Tuning a minibinder against a MarR family regulator

The binder covers a patch of helices and short loops on its target, a DNA-binding MarR family transcriptional regulator from Actinomycetota. Small and nonpolar residues make up much of this surface, alongside glutamate and arginine. The structures and binding outcomes described here all come from computational prediction, and none has been measured.

Target sequence: MTEGHDRVDRIVAEWERERPDLDVSPQQLVGRLHRLGAALTERLLPVYAEFGLGEGDFDVLCALRRAGAPYERQPAELARTTMITTGAATKRVDRLEAAGLVTRARRDGDDGRAVRVRLTPAGKRLVDRAFTAHIANEQRLVASLDATDRAALERILRTWLADVAGEEA

Starting binder, 83 residues: MKEELARKLREAAKSKKMGKAIDEIAEELVKEVGSTDKAIEIAEELLKEVKKGKKDDDIMALILAIYVLIPALEDIREEERRQ

Predicted starting complex, target first:
């Protein structure tokens, strides 16, 4: 446990000296969350790389997998559930389709414009392996938090994320 | 043999038809080796070797190609056992 001696504590102390007129204590939370986010990303990306996947590829495969059989979603739904632009989602689907991990099908109807993206059997086999490794890694990343702290942090983050990012967060 | 397989997989990884190219590579490898089980062993050995290196974009593309190849070989093996 770091009691007032980590980098964020040092930055806050510097600002308290230079701007004693301001309450800079919010940096204790916001600064640490930014640093933690970066640190977690550094620990997550290598796991995807073990399967030849970038984070965006992994996210698309997971979104299809968690949709349940037949493991399909519309492209707009993919963009929303992976929190990326429609253009970025299309680019990732193109690459995954080229690899044989997903397929596209147009639904007949008006102009055939309702496209659905579906996980192939090969894609399902890959994402099941990758997700298993991903969850094992996440379990290690949170292992130092006891049950009380995990519950409190989950509750706090849920409320805070909804406030800052809105209901779609 | 593993070097030649890696070269073919790297070329396939650049293709817009990577999955189809890898299906062809799988068929060719089984034919060359004479055993689907041995072909799977070669692919798994290559995967272990490639994973030891630093993971740049080229290496990640090769790893992905191998992870497409292994299921393709497993599908060939399943077809053989059903016949």
């Amino acid at each position: 446990m770091t009691e007032g001696h980590d980098r964020v504590d040092r930055i806050v102390a510097e600002w308290e000296r230079e701007r004693p007129d301001l309450d800079v204590s919010p940096q204790q939370l916001v600064g640490r969350l930014h640093r933690l986010g970066a640190a977690l990303t550094e620990r997550l990306l290598p796991v995807y790389a073990e399967f030849g996947l970038g984070e965006g590829d992994f996210d698309v495969l997971c979104a299809l997998r968690r949709a349940g059989a037949p493991y399909e979603r519309q492209p707009a739904e993919l963009a929303r559930t992976t929190m990326i632009t429609t253009g970025a989602a299309t680019k990732r689907v193109d690459r995954l389709e080229a690899a044989g991990l997903v397929t596209r099908a147009r639904r007949d109807g008006d102009d055939g414009r309702a496209v659905r993206v579906r996980l192939t059997p090969a894609g399902k086999r890959l994402v099941d392996r990758a997700f298993t490794a991903h969850i094992a890694n996440e379990q290690r990343l949170v292992a130092s938090l006891d049950a009380t702290d995990r519950a409190a942090l989950e509750r706090i983050l849920r409320t805070w994320l909804a406030d800052v990012a809105g209901e779609e967060a | 043999m593993k070097e030649e397989l890696a070269r073919k997989l790297r070329e396939a990884a650049k293709s817009k038809k990577m999955g189809k190219a890898i299906d062809e590579i799988a068929e060719e490898l089984v034919k060359e080796v004479g055993s689907t089980d041995k072909a799977i062993e070669i692919a798994e050995e290559l995967l272990k070797e490639v994973k030891k290196g630093k993971k740049d974009d080229d290496i990640m593309a090769l790893i992905l190609a191998i992870y497409v190849l292994i299921p393709a070989l497993e599908d060939i093996r399943e077809e053989e056992r059903r016949q």

The binder's second helix meets target A98 and A99, its third helix and the following loop reach target E50, and its fourth helix runs from target A49 and G52 toward R125. Each step alters the current lead, the best design so far, and is judged against it. All changes are in the binder.

Q: Binder M60, in the fourth helix, rests on target A49, G52 and L53. What does M60H do?

A: Predicted binding is reduced, and the starting design remains the lead. The variant cannot be placed reliably on the target. A rigid, more polar histidine may follow this surface less well than flexible methionine.

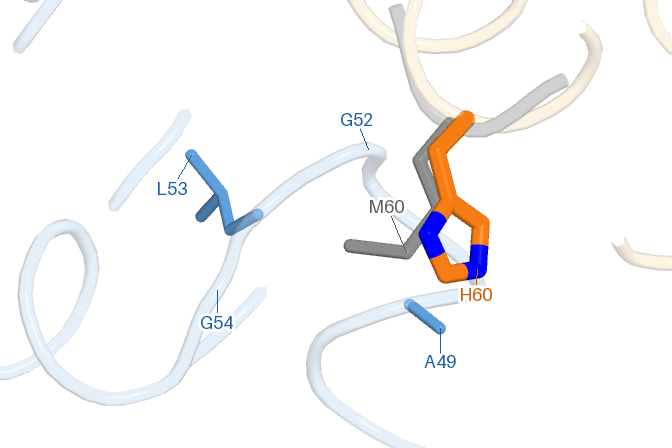
M60H beside target A49, G52, L53 and G54, with the old side chain gray, the new one orange and target residues blue. Each close-up shows one of several predicted models, with close polar atoms joined by dashes; a bond that most other predictions lack is treated as absent in the text.

Q: Further along that helix, binder P71 only grazes target R125. How does P71A fare?

A: Predicted affinity increases greatly, and the change is kept. A71 settles against target A122. Binder Y67 now touches target R129, while binder E74 touches target R125 and binder E78 forms a salt bridge with it. Binder K55 and M60 lose touch with target A49 and L53, respectively. Proline disrupts helical hydrogen bonding, so alanine probably lets the helix sit more regularly on the target.

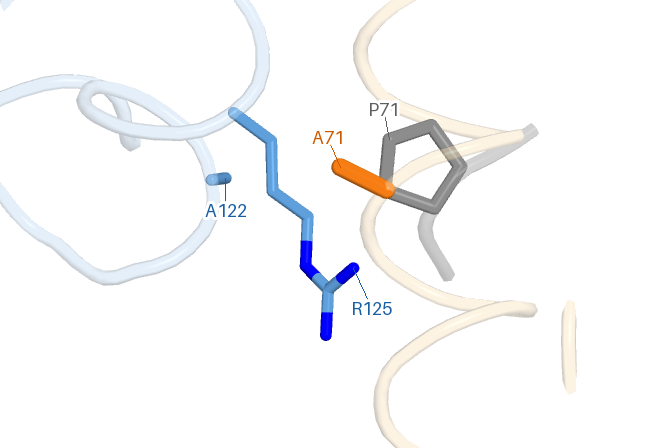
P71A with target A122 and R125.

Q: In the second helix, binder G19 shares a backbone hydrogen bond with target A98, while binder A21 has no lasting target contact. What follows from G19A/A21I?

A: This is expected to be a stronger binder, and both changes carry forward. A19 keeps the bond and adds contact with target A99, while I21 stays off the interface. Binder K55 regains target A49 and the binder's A71 backbone bonds to target R125, though the previous step's gains at binder Y67, E74 and E78 disappear. The added methyl may fill a gap and steady the helix, but I21 could also contribute.

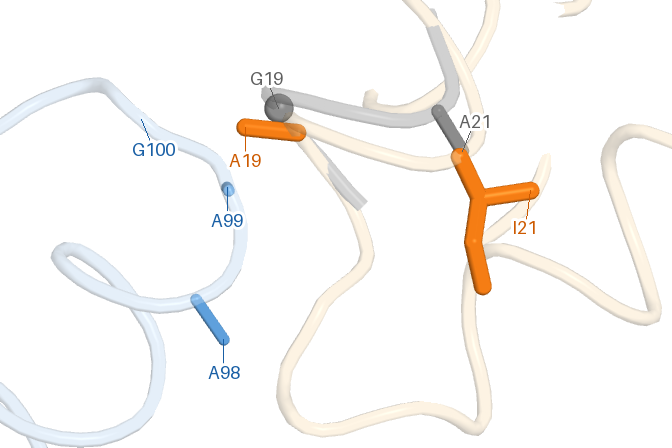
G19A/A21I with target A98, A99 and G100.

Q: Binder K16, in a loop, brushes target A98. Binder M18 bonds backbone to backbone with that residue and leans on target A99. What about K16V/M18W?

A: Predicted binding is sharply reduced, so the pair is dropped. W18 retains the old contacts and adds packing and hydrogen bonding with target A98, and binder L64 reaches target L101. These contacts do not explain the decline.

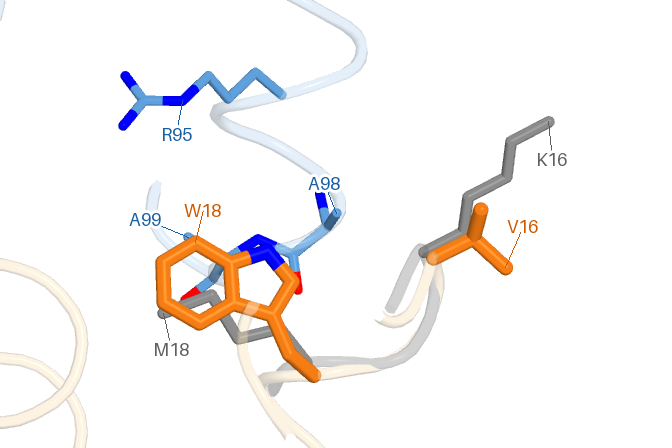
K16V/M18W with target R95, A98 and A99.

Q: On the fourth helix, binder L64 covers target G52, and binder D75 forms a salt bridge with target R125. How does L64F/D75N compare?

A: Predicted affinity decreases, and the lead stands. F64 spreads over target G52, L53, L96, A99 and L101, while N75 offers target R125 a neutral hydrogen bond. The lost charge pairing may outweigh the wider packing, or the ring itself may fit awkwardly.

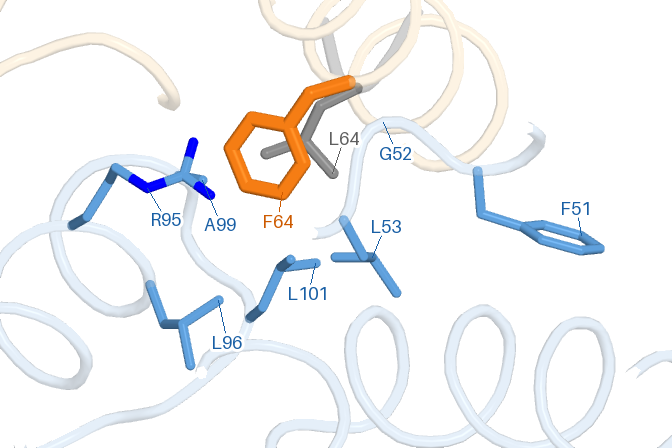
L64F with target F51, G52, L53, L96, A99 and L101.

Q: Binder K51, in the third helix, and K55, in the next loop, both touch target E50 and form salt bridges with it. K51 also bonds to its backbone, and K55 touches target A49. What happens with K51I/K55F?

A: A weaker binder is expected, and neither change is kept. I51 still touches target E50, and F55 lies on target A49 and E50, but the salt bridges and hydrogen bond are gone. Surrounding a glutamate with nonpolar groups is a plausible cost.

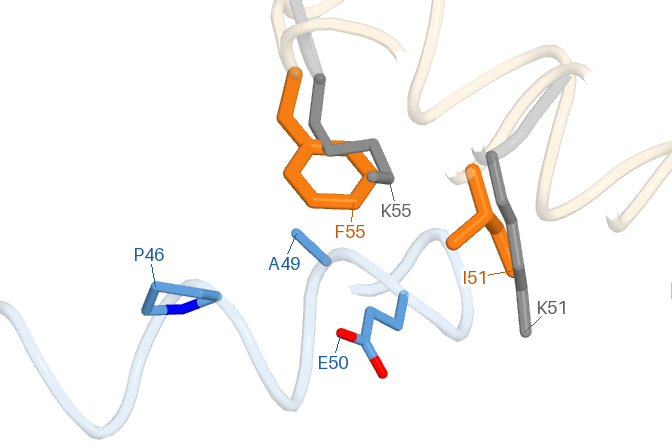
K51I/K55F with target P46, A49 and E50.

Q: In the current lead, binder M60 again spans target A49, G52 and L53, and binder L64 sits on target G52. What comes of M60Q/L64E?

A: Predicted affinity decreases steeply, leaving the lead in place. Q60 touches only target G52, and binder K55 slips off target A49. E64 contacts target G52 and L101 and pairs with target R95, but also approaches the like charge of target D57. That repulsion and the loss of nonpolar cover may both matter.

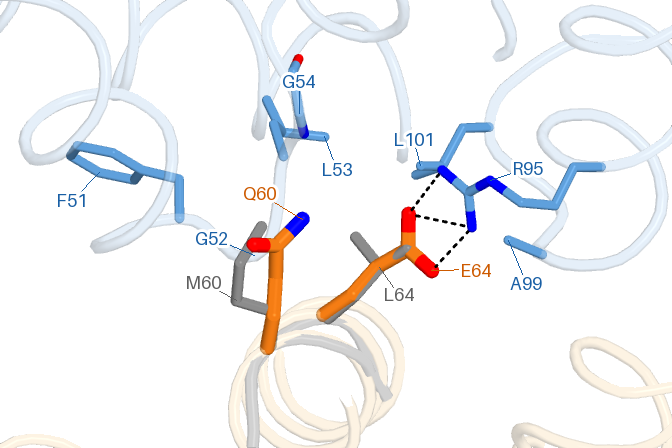
M60Q/L64E with target G52, L53, R95 and L101.

Q: Binder K55 lies along target A49 and E50, pairing with the latter's charge. What does K55N do alone?

A: Predicted binding is reduced, so lysine stays. N55 keeps only the contact with target A49. Short, polar asparagine supplies neither lysine's charge nor its long hydrocarbon stem, and lacking both may be the problem.

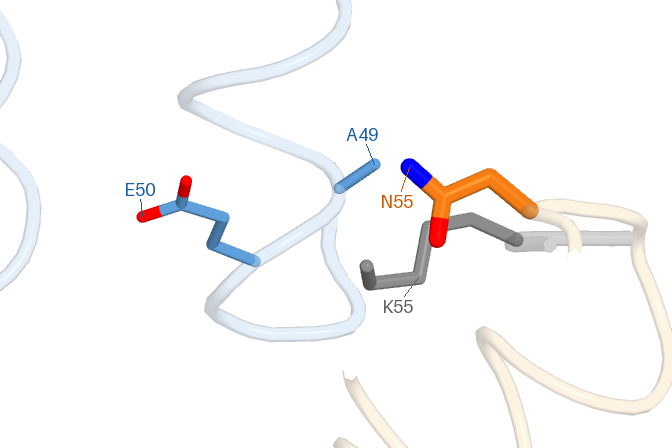
K55N with target A49 and E50.

Q: Near that same lysine and its partners, binder I63 of the fourth helix presses on target F51 and G52. How does K55R/I63E turn out?

A: The variant is expected to be a much weaker binder and is set aside. No dependable bound arrangement emerges. Since arginine preserves the positive charge, glutamate on a nonpolar patch is the likelier cause, although this step does not separate them.

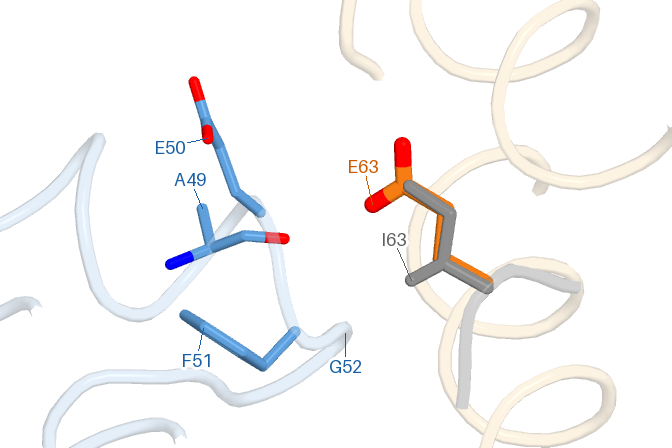
I63E with target A49, E50, F51 and G52.

Q: What if binder K55, with its packing on target A49 and E50 and its salt bridge, undergoes K55M?

A: Predicted binding is essentially unchanged, and the lead keeps lysine. M55 touches only target A49, just as asparagine does, so contacts alone do not distinguish them. A long, flexible nonpolar chain seems able to offset the missing salt bridge.

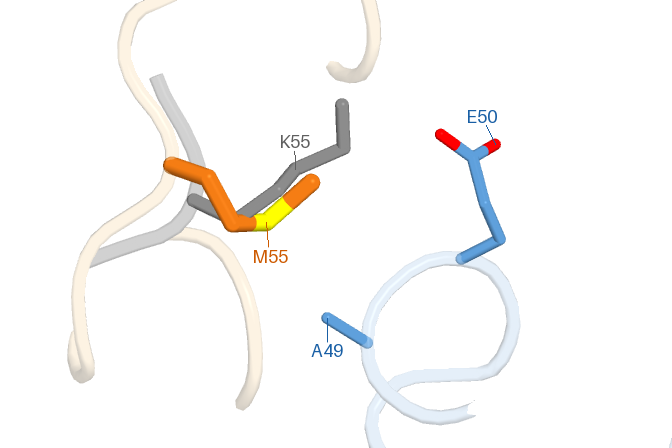
K55M with target A49 and E50.

Q: Binder K17, in a loop, skims target A98, and binder L64 rests on target G52. What is the effect of K17L/L64I?

A: Predicted affinity decreases, and both changes are discarded. L17 remains at the margin, while I64 touches target G52, L53 and L101. The contacts show no obvious defect. Isoleucine's branching near the backbone or an exposed leucine in the loop could be responsible.

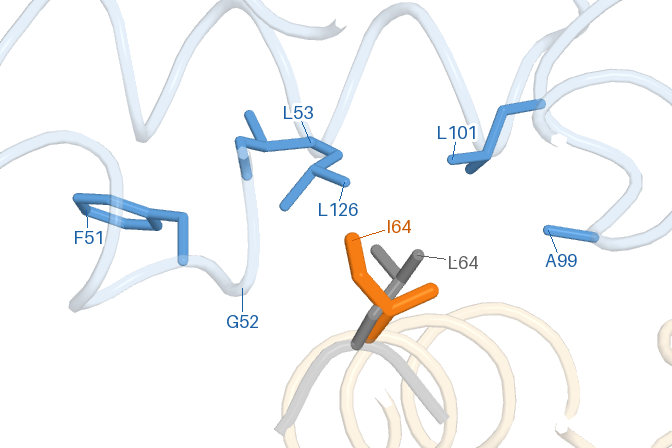
L64I with target F51, G52, L53 and L101.

Q: Binder I63 and L64 both meet target G52, and I63 also meets target F51. Where does I63A/L64I lead?

A: Predicted binding is greatly reduced, and the lead holds. The binder's placement becomes uncertain. L64I also features in the previous, milder decline, which suggests, without proving, that removing bulk at binder position 63 is costly.

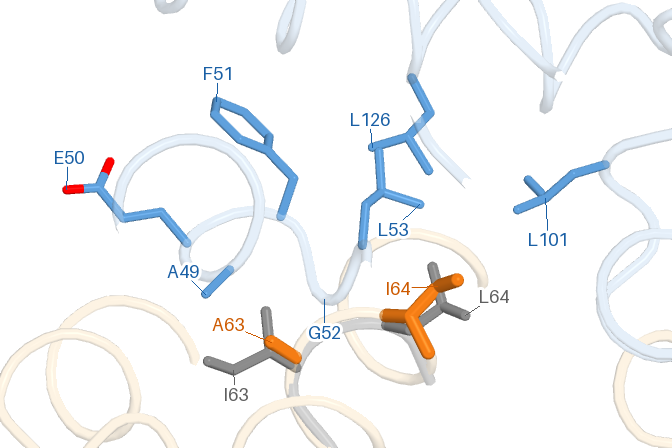
I63A/L64I with target F51, G52, L53 and L101.

Q: In the fourth helix, binder Y67 lies on target F51 and L126. Binder A71 touches target A122 and bonds through its backbone to target R125. What does Y67D/A71L bring?

A: Predicted binding is improved, and this becomes the current lead. D67 still touches target F51 and L126, while L71 keeps alanine's interactions and adds packing against target R125. Leucine's longer reach may explain the gain, but neither change is tested alone.

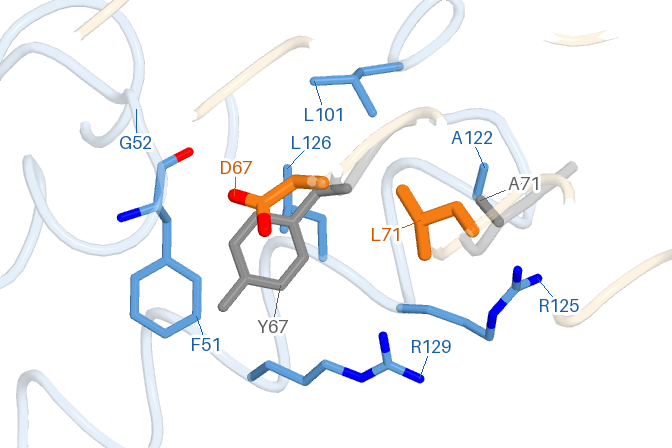
Y67D/A71L with target F51, A122, R125, L126 and R129.

Q: Binder V68, also in the fourth helix, makes only glancing contact with target A99. What happens with V68G?

A: A far weaker binder is expected, so valine is retained. The model finds no trustworthy position for the variant. So little direct contact cannot readily account for this. Glycine probably loosens the helix that presents the neighbouring interface residues.

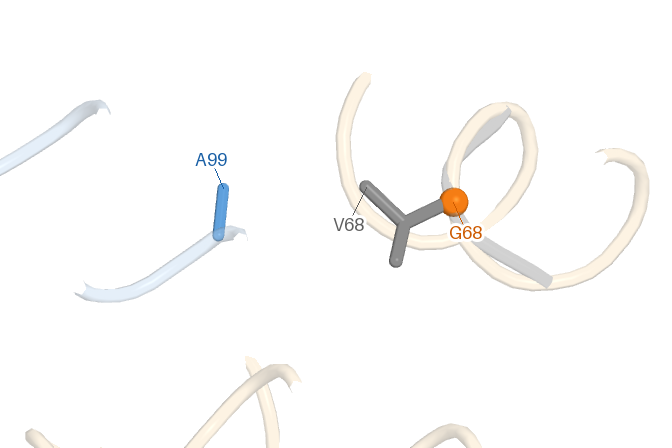
V68G, laid onto the earlier design's pose, with target A99.

Q: Binder M18 bonds to the backbone of target A98 and touches target A99, while binder L64 covers target G52. How does M18V/L64A fare?

A: Predicted affinity decreases markedly, and the pair is rejected. The complex is too uncertain to assign contacts. Both side chains shrink, perhaps leaving gaps, and valine is also less suited to a helix than methionine.

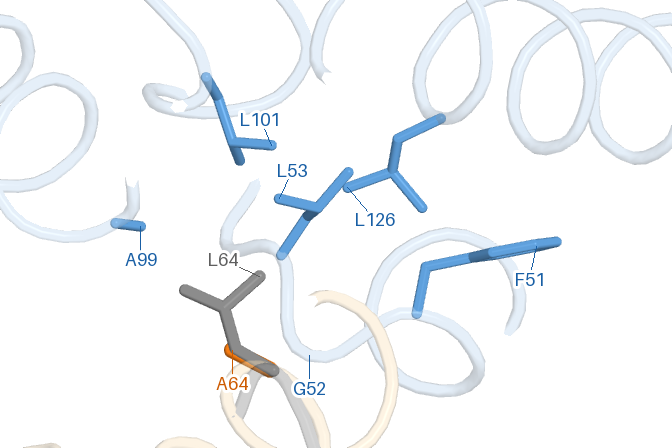
L64A, laid onto the earlier design's pose, with target F51, G52, L53 and L101.

Q: Binder A19 shares a backbone hydrogen bond with target A98 and nestles against target A99. What does A19L do?

A: Predicted binding is strongly reduced, and alanine stays. L19 keeps its backbone bond but touches target G100 instead of A99. Binder M18 loses its backbone bond to target A98, and binder K51 its bond to the backbone of target E50. The site appears to have room for a methyl, whereas leucine may push the binder out of position.

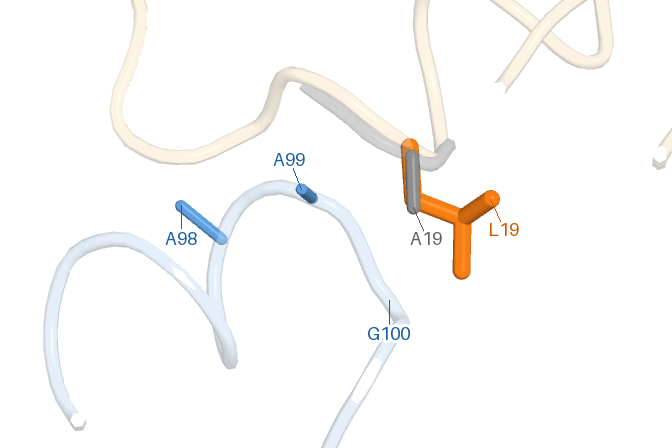
A19L with target A98, A99 and G100.

The best design overall carries G19A/A21I/Y67D/P71L and is expected to be a much stronger binder than the start, with a confidently modelled interface.

Final sequence: MKEELARKLREAAKSKKMAKIIDEIAEELVKEVGSTDKAIEIAEELLKEVKKGKKDDDIMALILAIDVLILALEDIREEERRQ

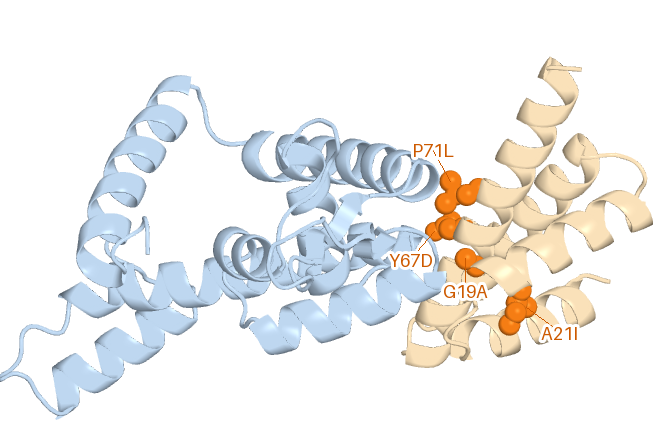
The whole final complex, with the target pale blue, the binder pale orange and side chains that differ from the start as orange spheres.

For this target, the predictions favor a well-formed fourth helix that lays binder M60, I63 and L64 over the target stretch from A49 to L53. Medium-sized nonpolar side chains seem to suit these positions. Every variant altering them fares worse, although only M60H is tested alone. Binder position 67 can meet target F51 and L126 without an aromatic ring, and position 71 favors a helix-forming alanine or, together with D67, leucine against target A122.

Around that core, the predictions favor backbone bonds from binder M18 and A19 to target A98, with a small side chain at position 19. The best design also matches charges: binder K51 and K55 pair with target E50, binder E74 with target R125 and R129, and binder D75 with target R125. Binder position 55 accepts a long, flexible methionine as well as lysine.

The features to avoid in the binder, as modelled, are proline or glycine within the fourth helix, bulk at position 19, a short polar residue at 55, and polar or undersized replacements in the nonpolar core. Extra contacts alone do not reliably raise predicted affinity.